# Editing an antibody Fv against an SCP2 domain-containing protein

Target, an SCP2 domain-containing protein from Gammaproteobacteria (possibly one domain of it): MQDARELLTRLPLCFKPDAAGDLSMTAQYLTQHPVYITIENGHCSAHEGLARAPDVTFRIRDDHLIKLMTGRMRGITAFLTGRLKVEGNYRLAQKLQQVFDTSRLR

Starting Fv: VH: QVQLVQSGAEVKKPGASVKVSCKASGYTISTSAVNWMRQAPGQGLEWMGWIIQKLGLITYADKFQGRVTFTLDTSISTAYMELSRLRSDDTAVYYCARGQSASKYSDDLEAIWGQGTLVTVSS VL: DVVMTQSPLSLPVTLGQPASISCRSSQSLLNSNLEPDVHWYLQKPGQSPQLLIYLNSNRASGVPDRFSGSGSGTDFTLKISRVEAEDVGVYYCMQLYDSLYTFGQGTKLEIK

The predicted pose of the binder on its target:
């Protein structure tokens, strides 16, 4: 049994510092129990709760997040069908896909 | 209330171009996909492509590649589909559509289609 | 280059009876980690199409529970448990594969 909060808090373990370069951002996931991810200076950490000023916010139901993170639903499918909503900086949202290897969450 | 309202019917000659507009109200048109479809008289639906302006992504169906262009004018919440070098078999009702939830926190999909725009291509 | 093939193309049904519409994809839509990207639409006479089922088995908002979707691999089915007069129209399956949509040919449902 997988849990959206658990998957999100493990996301830093999938982080690829070499792909991130100088990326600095905060991404907020509005699941049942919100989690935000900070990336700065080649480091990534996860924090439960709400960020004060996230650069991008993802609105997604817990079961859809689990499908997304475990490869059972593609990100573009989730976006096209409205299951994933993105607010804020869309370019940073696209960049996030490049800096994590989520195969370890499956 | 989310709504897509399209421009009125057009009559064109072969070789001309047509530009169909699709005005959105009740949501930010640039942040979701706008799909374009058409339906020739008595025929089924045909997907032409989609645009997501905020992501800088556009996809055209192979059949229309090179003849169709999608654009948006966010200042007036309007998407456009332009089809060039028209032929008689381009006669169809053209639709714009958005497929996403109507609520900020809902995952229910609500596809909103425009009312359709008849384009007639004849000599 | 995915093709969606619907059957039947014409479906006369007695009011109150069940109906079933099949859709077959030329490309398998399943692996162990992906949900089928198959959707169903109804175009009632004189109207724009409206979404019934998304991602194979999820009903869109406001769609009655007599409509259900199922299937896997290349074969997908829309079922109506009890056909009502308001269900008349043309039903389309639609696939999203590799960011491209493809419609089936349509199934015209009529009350006989």
């Amino acid at each position: 049994m997988q849990d959206a909060r658990e998957l999100l808090t493990r996301l830093p373990l999938c982080f690829k510092p070499d792909a991130a370069g100088d990326l600095s951002m905060t991404a907020q996931y509005l699941t049942q129990h919100p989690v935000y991810i900070t990336i700065e200076n080649g480091h990534c950490s996860a924090h439960e709760g709400l960020a004060r000023a996230p650069d991008v916010t993802f609105r997604i139901r817990d079961d859809h997040l689990i499908k997304l993170m475990t490869g059972r639903m593609r990100g573009i499918t989730a976006f096209l069908t409205g299951r994933l909503k993105v607010e804020g900086n869309y370019r940073l949202a696209q960049k996030l896909q490049q800096v994590f290897d989520t195969s370890r969450l499956r | 209330q989310v709504q897509l309202v399209q421009s009125g019917a057009e009559v064109k000659k072969p070789g001309a171009s047509v530009k169909v507009s699709c005005k959105a109200s009740g949501y930010t048109i640039s942040t979701s996909a706008v799909n374009w479809m058409r339906q020739a008289p008595g025929q089924g639906l045909e997907w032409m492509g989609w645009i997501i302006q905020k992501l800088g992504l556009i996809t055209y169906a192979d059949k229309f590649q090179g003849r169709v262009t999608f654009t948006l004018d966010t200042s007036i919440s309007t998407a456009y589909m332009e089809l060039s070098r028209l032929r008689s078999d381009d006669t169809a009702v053209y639709y714009c559509a958005r497929g996403q939830s109507a609520s900020k926190y809902s995952d229910d999909l609500e596809a909103i289609w425009g009312q359709g725009t008849l384009v007639t291509v004849s000599s | 280059d995915v093709v969606m093939t619907q059957s039947p193309l014409s479906l006369p049904v007695t009011l109150g009876q069940p109906a079933s519409i099949s859709c077959r994809s030329s490309q398998s839509l399943l692996n162990s980690n992906l949900e089928p990207d198959v959707h169903w639409y109804l175009q009632k006479p004189g109207q724009s199409p409206q979404l019934l089922i998304y991602l194979n088995s999820n009903r869109a908002s406001g769609v009655p529970d007599r409509f259900s979707g199922s299937g896997s691999g290349t074969d997908f089915t829309l079922k109506i448990s009890r056909v009502e007069a308001e269900d008349v129209g043309v039903y389309y399956c639609m696939q999203l594969y590799d960011s491209l949509y493809t419609f089936g040919q349509g199934t015209k449902l009529e009350i006989k």

Numbering is sequential along each chain. Binder residues carry VH or VL, and residues without a chain label belong to the target. All structures and binding effects here were computed, and it would take experiments to confirm them.

The site combined a largely hydrophobic helical surface, including I76, F79, L80 and Y90, with basic residues such as R61, R72, R74 and R83. In the starting model, VH T31, VH K54 and VH L55 gathered around Y90, VH I52 lay against F79, and VH W50 and VL L96 met L80. VH D107 formed a salt bridge with R61, while CDR-L1 ran along the target loop from R72 to R74.

## Mutant 1: VL Y101→R

Predicted affinity decreased sharply with VL Y101→R, and the starting design remained the running best. The CDR-L3 tyrosine had only grazed L80, yet the arginine mutant could not be placed reliably on the target. So light a contact hardly explained the loss, although the ring may have supported neighbouring binder loops.

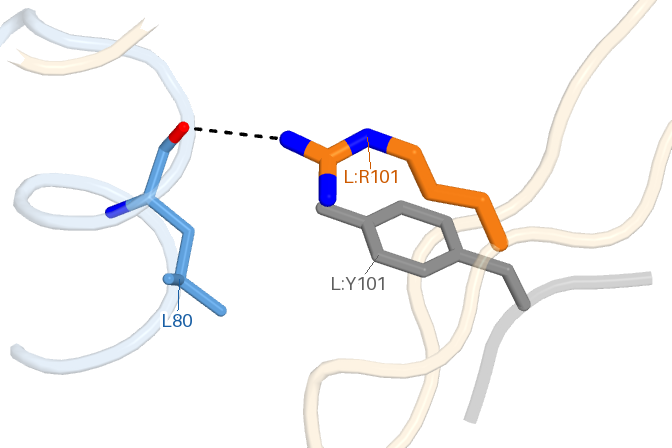
VL Y101→R beside target L80, with the old side chain in gray, the new one in orange and the target in blue. Each close-up shows one of several predicted models, with close polar atoms joined by dashes; only those that persist from model to model count as bonds in the text.

## Mutant 2: VL S99→R

VL S99→R left predicted affinity essentially unchanged and was not kept. The serine, also in CDR-L3, had brushed I76, and the arginine found no consistent partner. The longer side chain was apparently accommodated without adding anything.

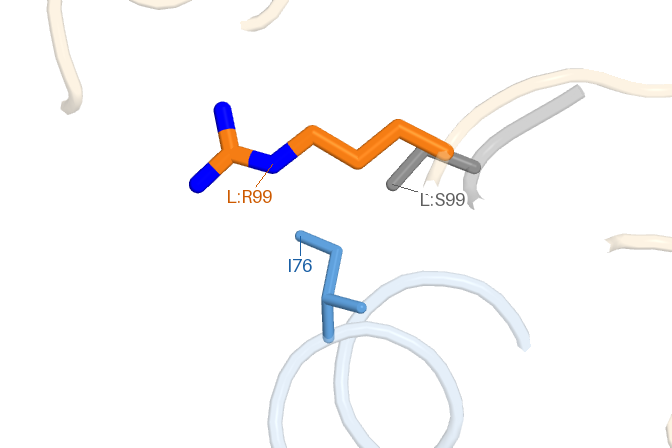
VL S99→R with target I76.

## Mutant 3: VH L55→I

The VH L55→I mutant underperformed the running best in silico and was dropped. In CDR-H2, leucine had rested against F79, Y90 and Q94, with a backbone hydrogen bond to Q94. Isoleucine retained only Y90. VH T31 also lost its packing on Y90, although VL L34 gained contact with R72. Since both side chains are hydrophobic and equal in size, branching closer to the backbone probably spoiled the fit.

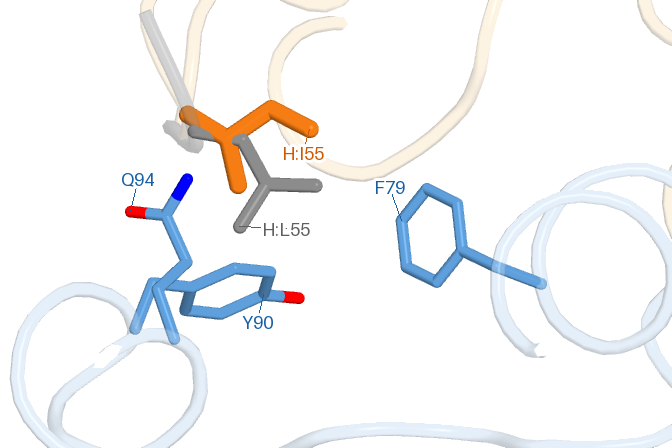
VH L55→I among target F79, Y90 and Q94.

## Mutant 4: VH K54→Q

With VH K54→Q, predicted affinity held about level, so the running best stood. The CDR-H2 lysine had lain against Y90, whereas glutamine hydrogen-bonded to the backbone of V86 in a shifted pose. VL L34 picked up R72, but the packing of VH T31 on Y90 and VH L55 on Q94 disappeared, as did the salt bridge from VH D107 to R61. Gains and losses may have cancelled.

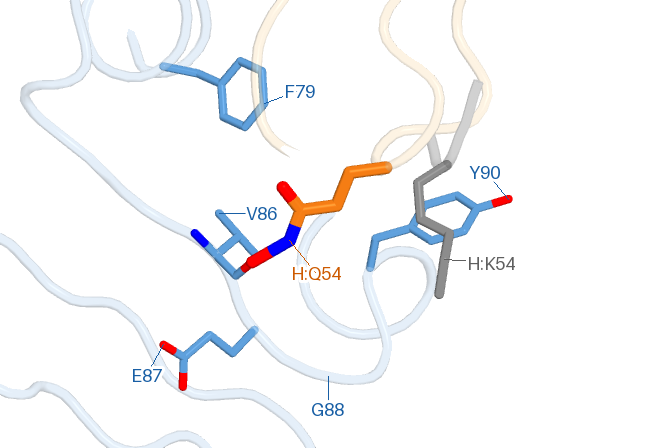
VH K54→Q with target F79, V86, E87, G88 and Y90.

## Mutant 5: VL L96→N

VL L96→N was predicted to impair binding severely and was discarded. This CDR-L3 leucine had sat against L80, and with asparagine no dependable bound arrangement emerged. A polar amide was probably a poor partner for a target leucine, which offers no side-chain hydrogen bonds to replace those made with water.

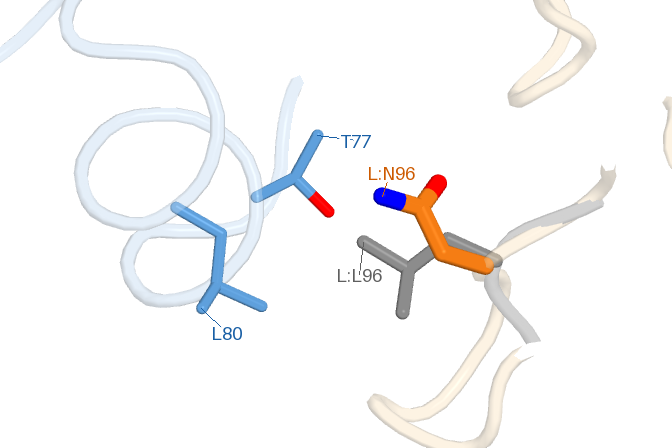
VL L96→N overlaid on the earlier design's pose, near target T77 and L80.

## Mutant 6: VH L55→K

VH L55→K brought a large decrease in predicted affinity and was not carried forward. Leucine's contacts with F79, Y90 and Q94 gave way to a complex too uncertain to interpret. Burying a charge between the target's aromatic rings was a plausible cost.

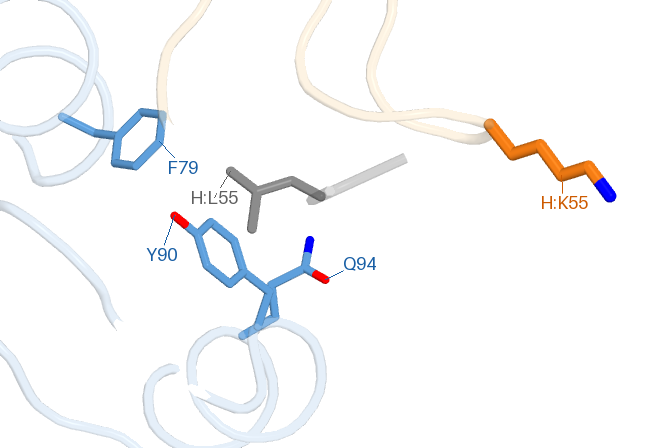
VH L55→K superimposed on the earlier pose, with target F79, Y90 and Q94.

## Mutant 7: VL D37→W

The VL D37→W mutant roughly matched the running best in silico and did not replace it. The CDR-L1 aspartate had touched and hydrogen-bonded to T77, while tryptophan leaned on T81 and R83. Elsewhere, VL L55 lost R83, VL E35 lost its backbone hydrogen bond with R72, and VH D107 lost its salt bridge with R61. The large ring seemed to cost about as much as it contributed.

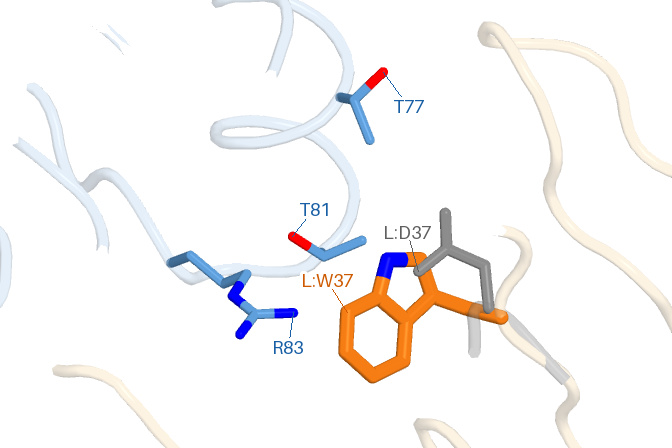
VL D37→W with target T77, T81 and R83, the old binder overlaid on the new pose.

## Mutant 8: VH T31→V

Predicted affinity increased with VH T31→V, which became the running best. Threonine in CDR-H1 had packed against Y90, whereas valine only skimmed F79 and Y90. Across the interface, VL N33 gained a hydrogen bond to the backbone of T70. Exchanging a hydroxyl for a methyl may have suited the aromatic surroundings, though the local contacts did not account for the gain.

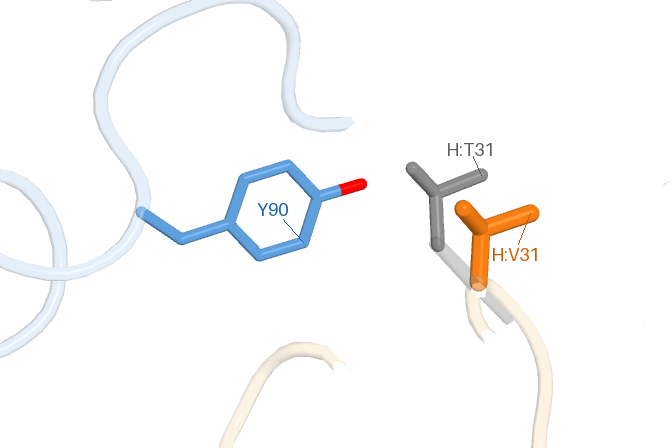
VH T31→V next to target Y90.

## Mutant 9: VH L57→Y

Added to the design carrying VH V31, VH L57→Y underperformed by a wide margin in silico and was dropped. The CDR-H2 leucine had made glancing contact with I76 and Q94. Tyrosine hydrogen-bonded to Q94, and packing appeared elsewhere at R61, R72 and T81. However, VH W50 came away from I76, and the running best's salt bridges from VL D37 to R83 and VL D98 to R74 were lost. Those losses probably outweighed the new hydrogen bond.

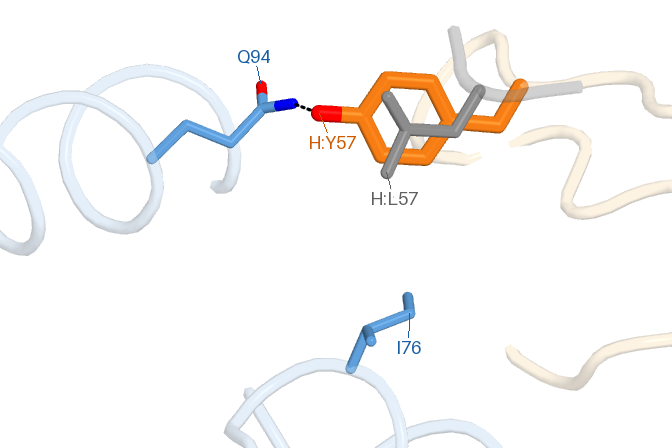
VH L57→Y with target I76 and Q94.

## Mutant 10: VL L96→N

On the VH V31 background, VL L96→N again decreased predicted affinity greatly and was rejected. Here the leucine had contacted both T77 and L80, and the asparagine mutant had no trustworthy pose. The repeat strengthened the inference that this position needed a nonpolar side chain.

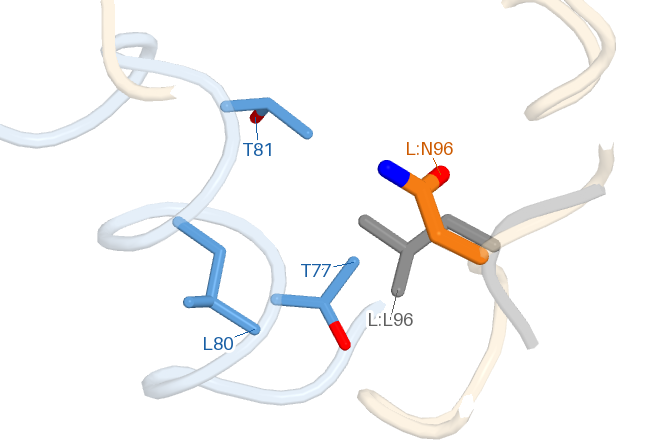
VL L96→N overlaid on the earlier pose, beside target T77, L80 and T81.

## Mutant 11: VH L55→P

VH L55→P was predicted to impair binding heavily, leaving the running best as it was. Leucine had still engaged F79, Y90 and Q94, but the proline mutant yielded no credible complex. Proline has little reach, lacks an amide hydrogen and restricts the backbone, so it may have disrupted both the packing and the hydrogen bond to Q94.

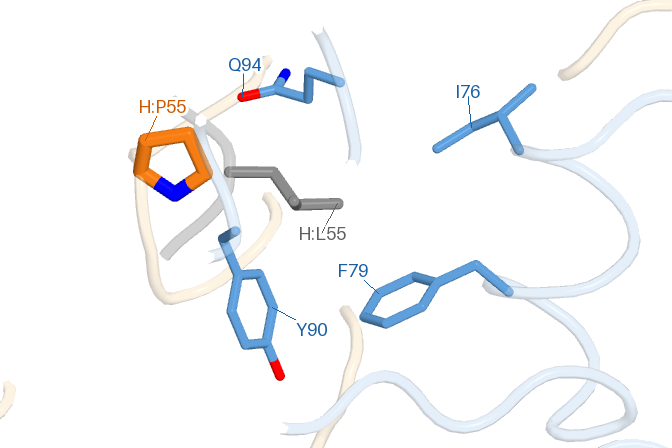
VH L55→P placed on the earlier pose, with target I76, F79, Y90 and Q94.

## Mutant 12: VH K54→G

A steep decrease in predicted affinity followed VH K54→G, and the edit was set aside. Glycine scarcely reached Y90, where lysine had packed, and the pose moved. VH L55 lost F79 and its hydrogen bond to Q94, and VH W50 lost I76, while new packing formed at K67, L80 and K85. Because glutamine had been tolerated, the missing side chain or added flexibility was a likelier cause than the missing charge.

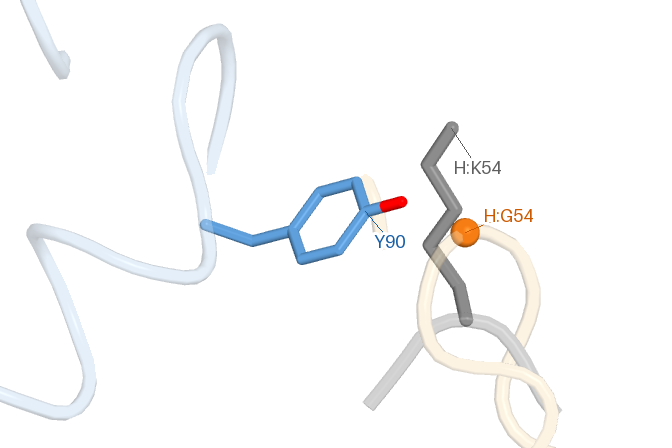
VH K54→G beside target Y90.

## Mutant 13: VH L55→F

The VH L55→F mutant outperformed the running best in silico and took its place, retaining VH V31. Phenylalanine kept leucine's contacts with F79, Y90 and Q94, including the backbone hydrogen bond. With the partners unchanged, the gain may have come from a broader ring fitting the aromatic patch more fully.

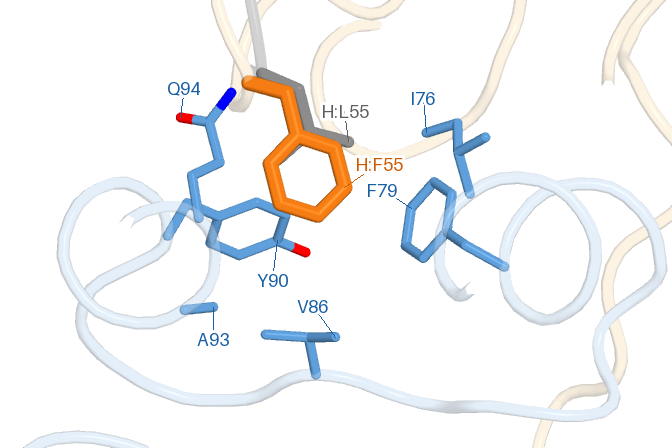
VH L55→F among target I76, F79, V86, Y90, A93 and Q94.

## Mutant 14: VH G99→L

VH G99→L was predicted to improve binding and joined VH V31 and VH F55 in the running best. Like glycine, the CDR-H3 leucine made only marginal contact with L80. However, neighbouring VH Q100 now packed against L80, and VH V31 gained packing and a backbone hydrogen bond with Y90. The effect was probably indirect, perhaps through a better-supported loop.

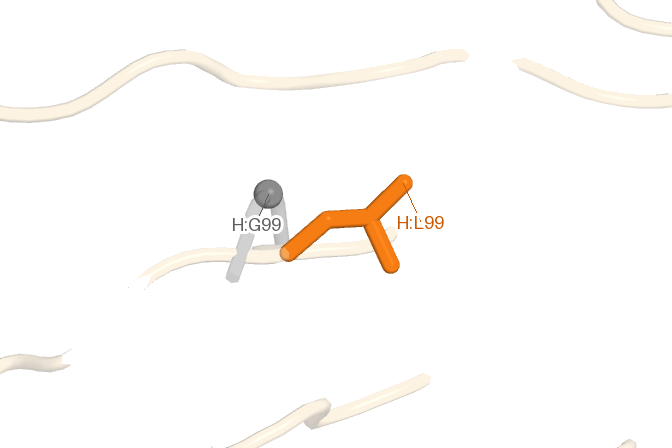
VH G99→L, with no target residue near enough to be drawn.

## The design with VH T31→V, VH L55→F and VH G99→L

The overall best carried these three edits and far outperformed the starting Fv in silico, with a confidently modelled interface.

Final Fv: VH: QVQLVQSGAEVKKPGASVKVSCKASGYTISVSAVNWMRQAPGQGLEWMGWIIQKFGLITYADKFQGRVTFTLDTSISTAYMELSRLRSDDTAVYYCARLQSASKYSDDLEAIWGQGTLVTVSS VL: DVVMTQSPLSLPVTLGQPASISCRSSQSLLNSNLEPDVHWYLQKPGQSPQLLIYLNSNRASGVPDRFSGSGSGTDFTLKISRVEAEDVGVYYCMQLYDSLYTFGQGTKLEIK

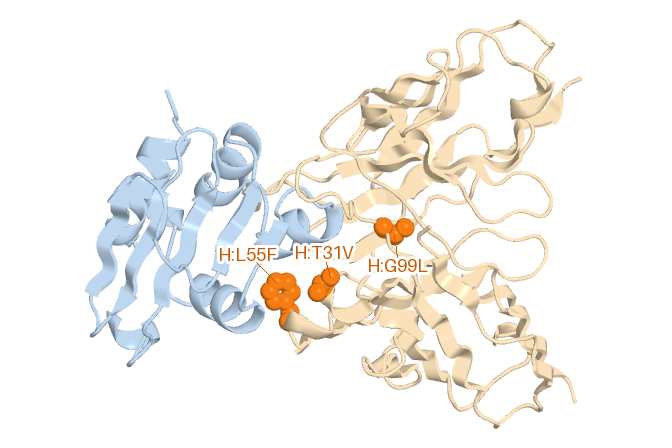
The final complex, with the target in pale blue, the binder in pale orange and the side chains of VH V31, VH F55 and VH L99 as orange spheres.

## What this target wanted from a binder

The predictions favored hydrophobic coverage of F79 and Y90. At VH 55, phenylalanine did best and leucine came next, while isoleucine and especially lysine and proline fared worse. VH I52 supported that patch, valine was preferred to threonine at VH 31, and VH 54 accepted a long side chain, charged or neutral. At L80, the models relied on VH W50 and a nonpolar VL L96, and they preferred leucine to glycine at nearby VH 99.

Around this core, the final model paired acidic binder residues with the basic rim: VH D107 with R61, VL E35 with K67 and R72, VL D37 with R83, and VL D98 with R74. CDR-H3 also hydrogen-bonded to K85. The individual value of these contacts was not established, and tryptophan at VL 37 had been neutral on the starting design.

The predictions argued against polarity at VL 96, charge or proline at VH 55, and glycine at VH 54. They also disfavored arginine at VL 101 and tyrosine at VH 57, so light contact with the target did not make a position safe to edit.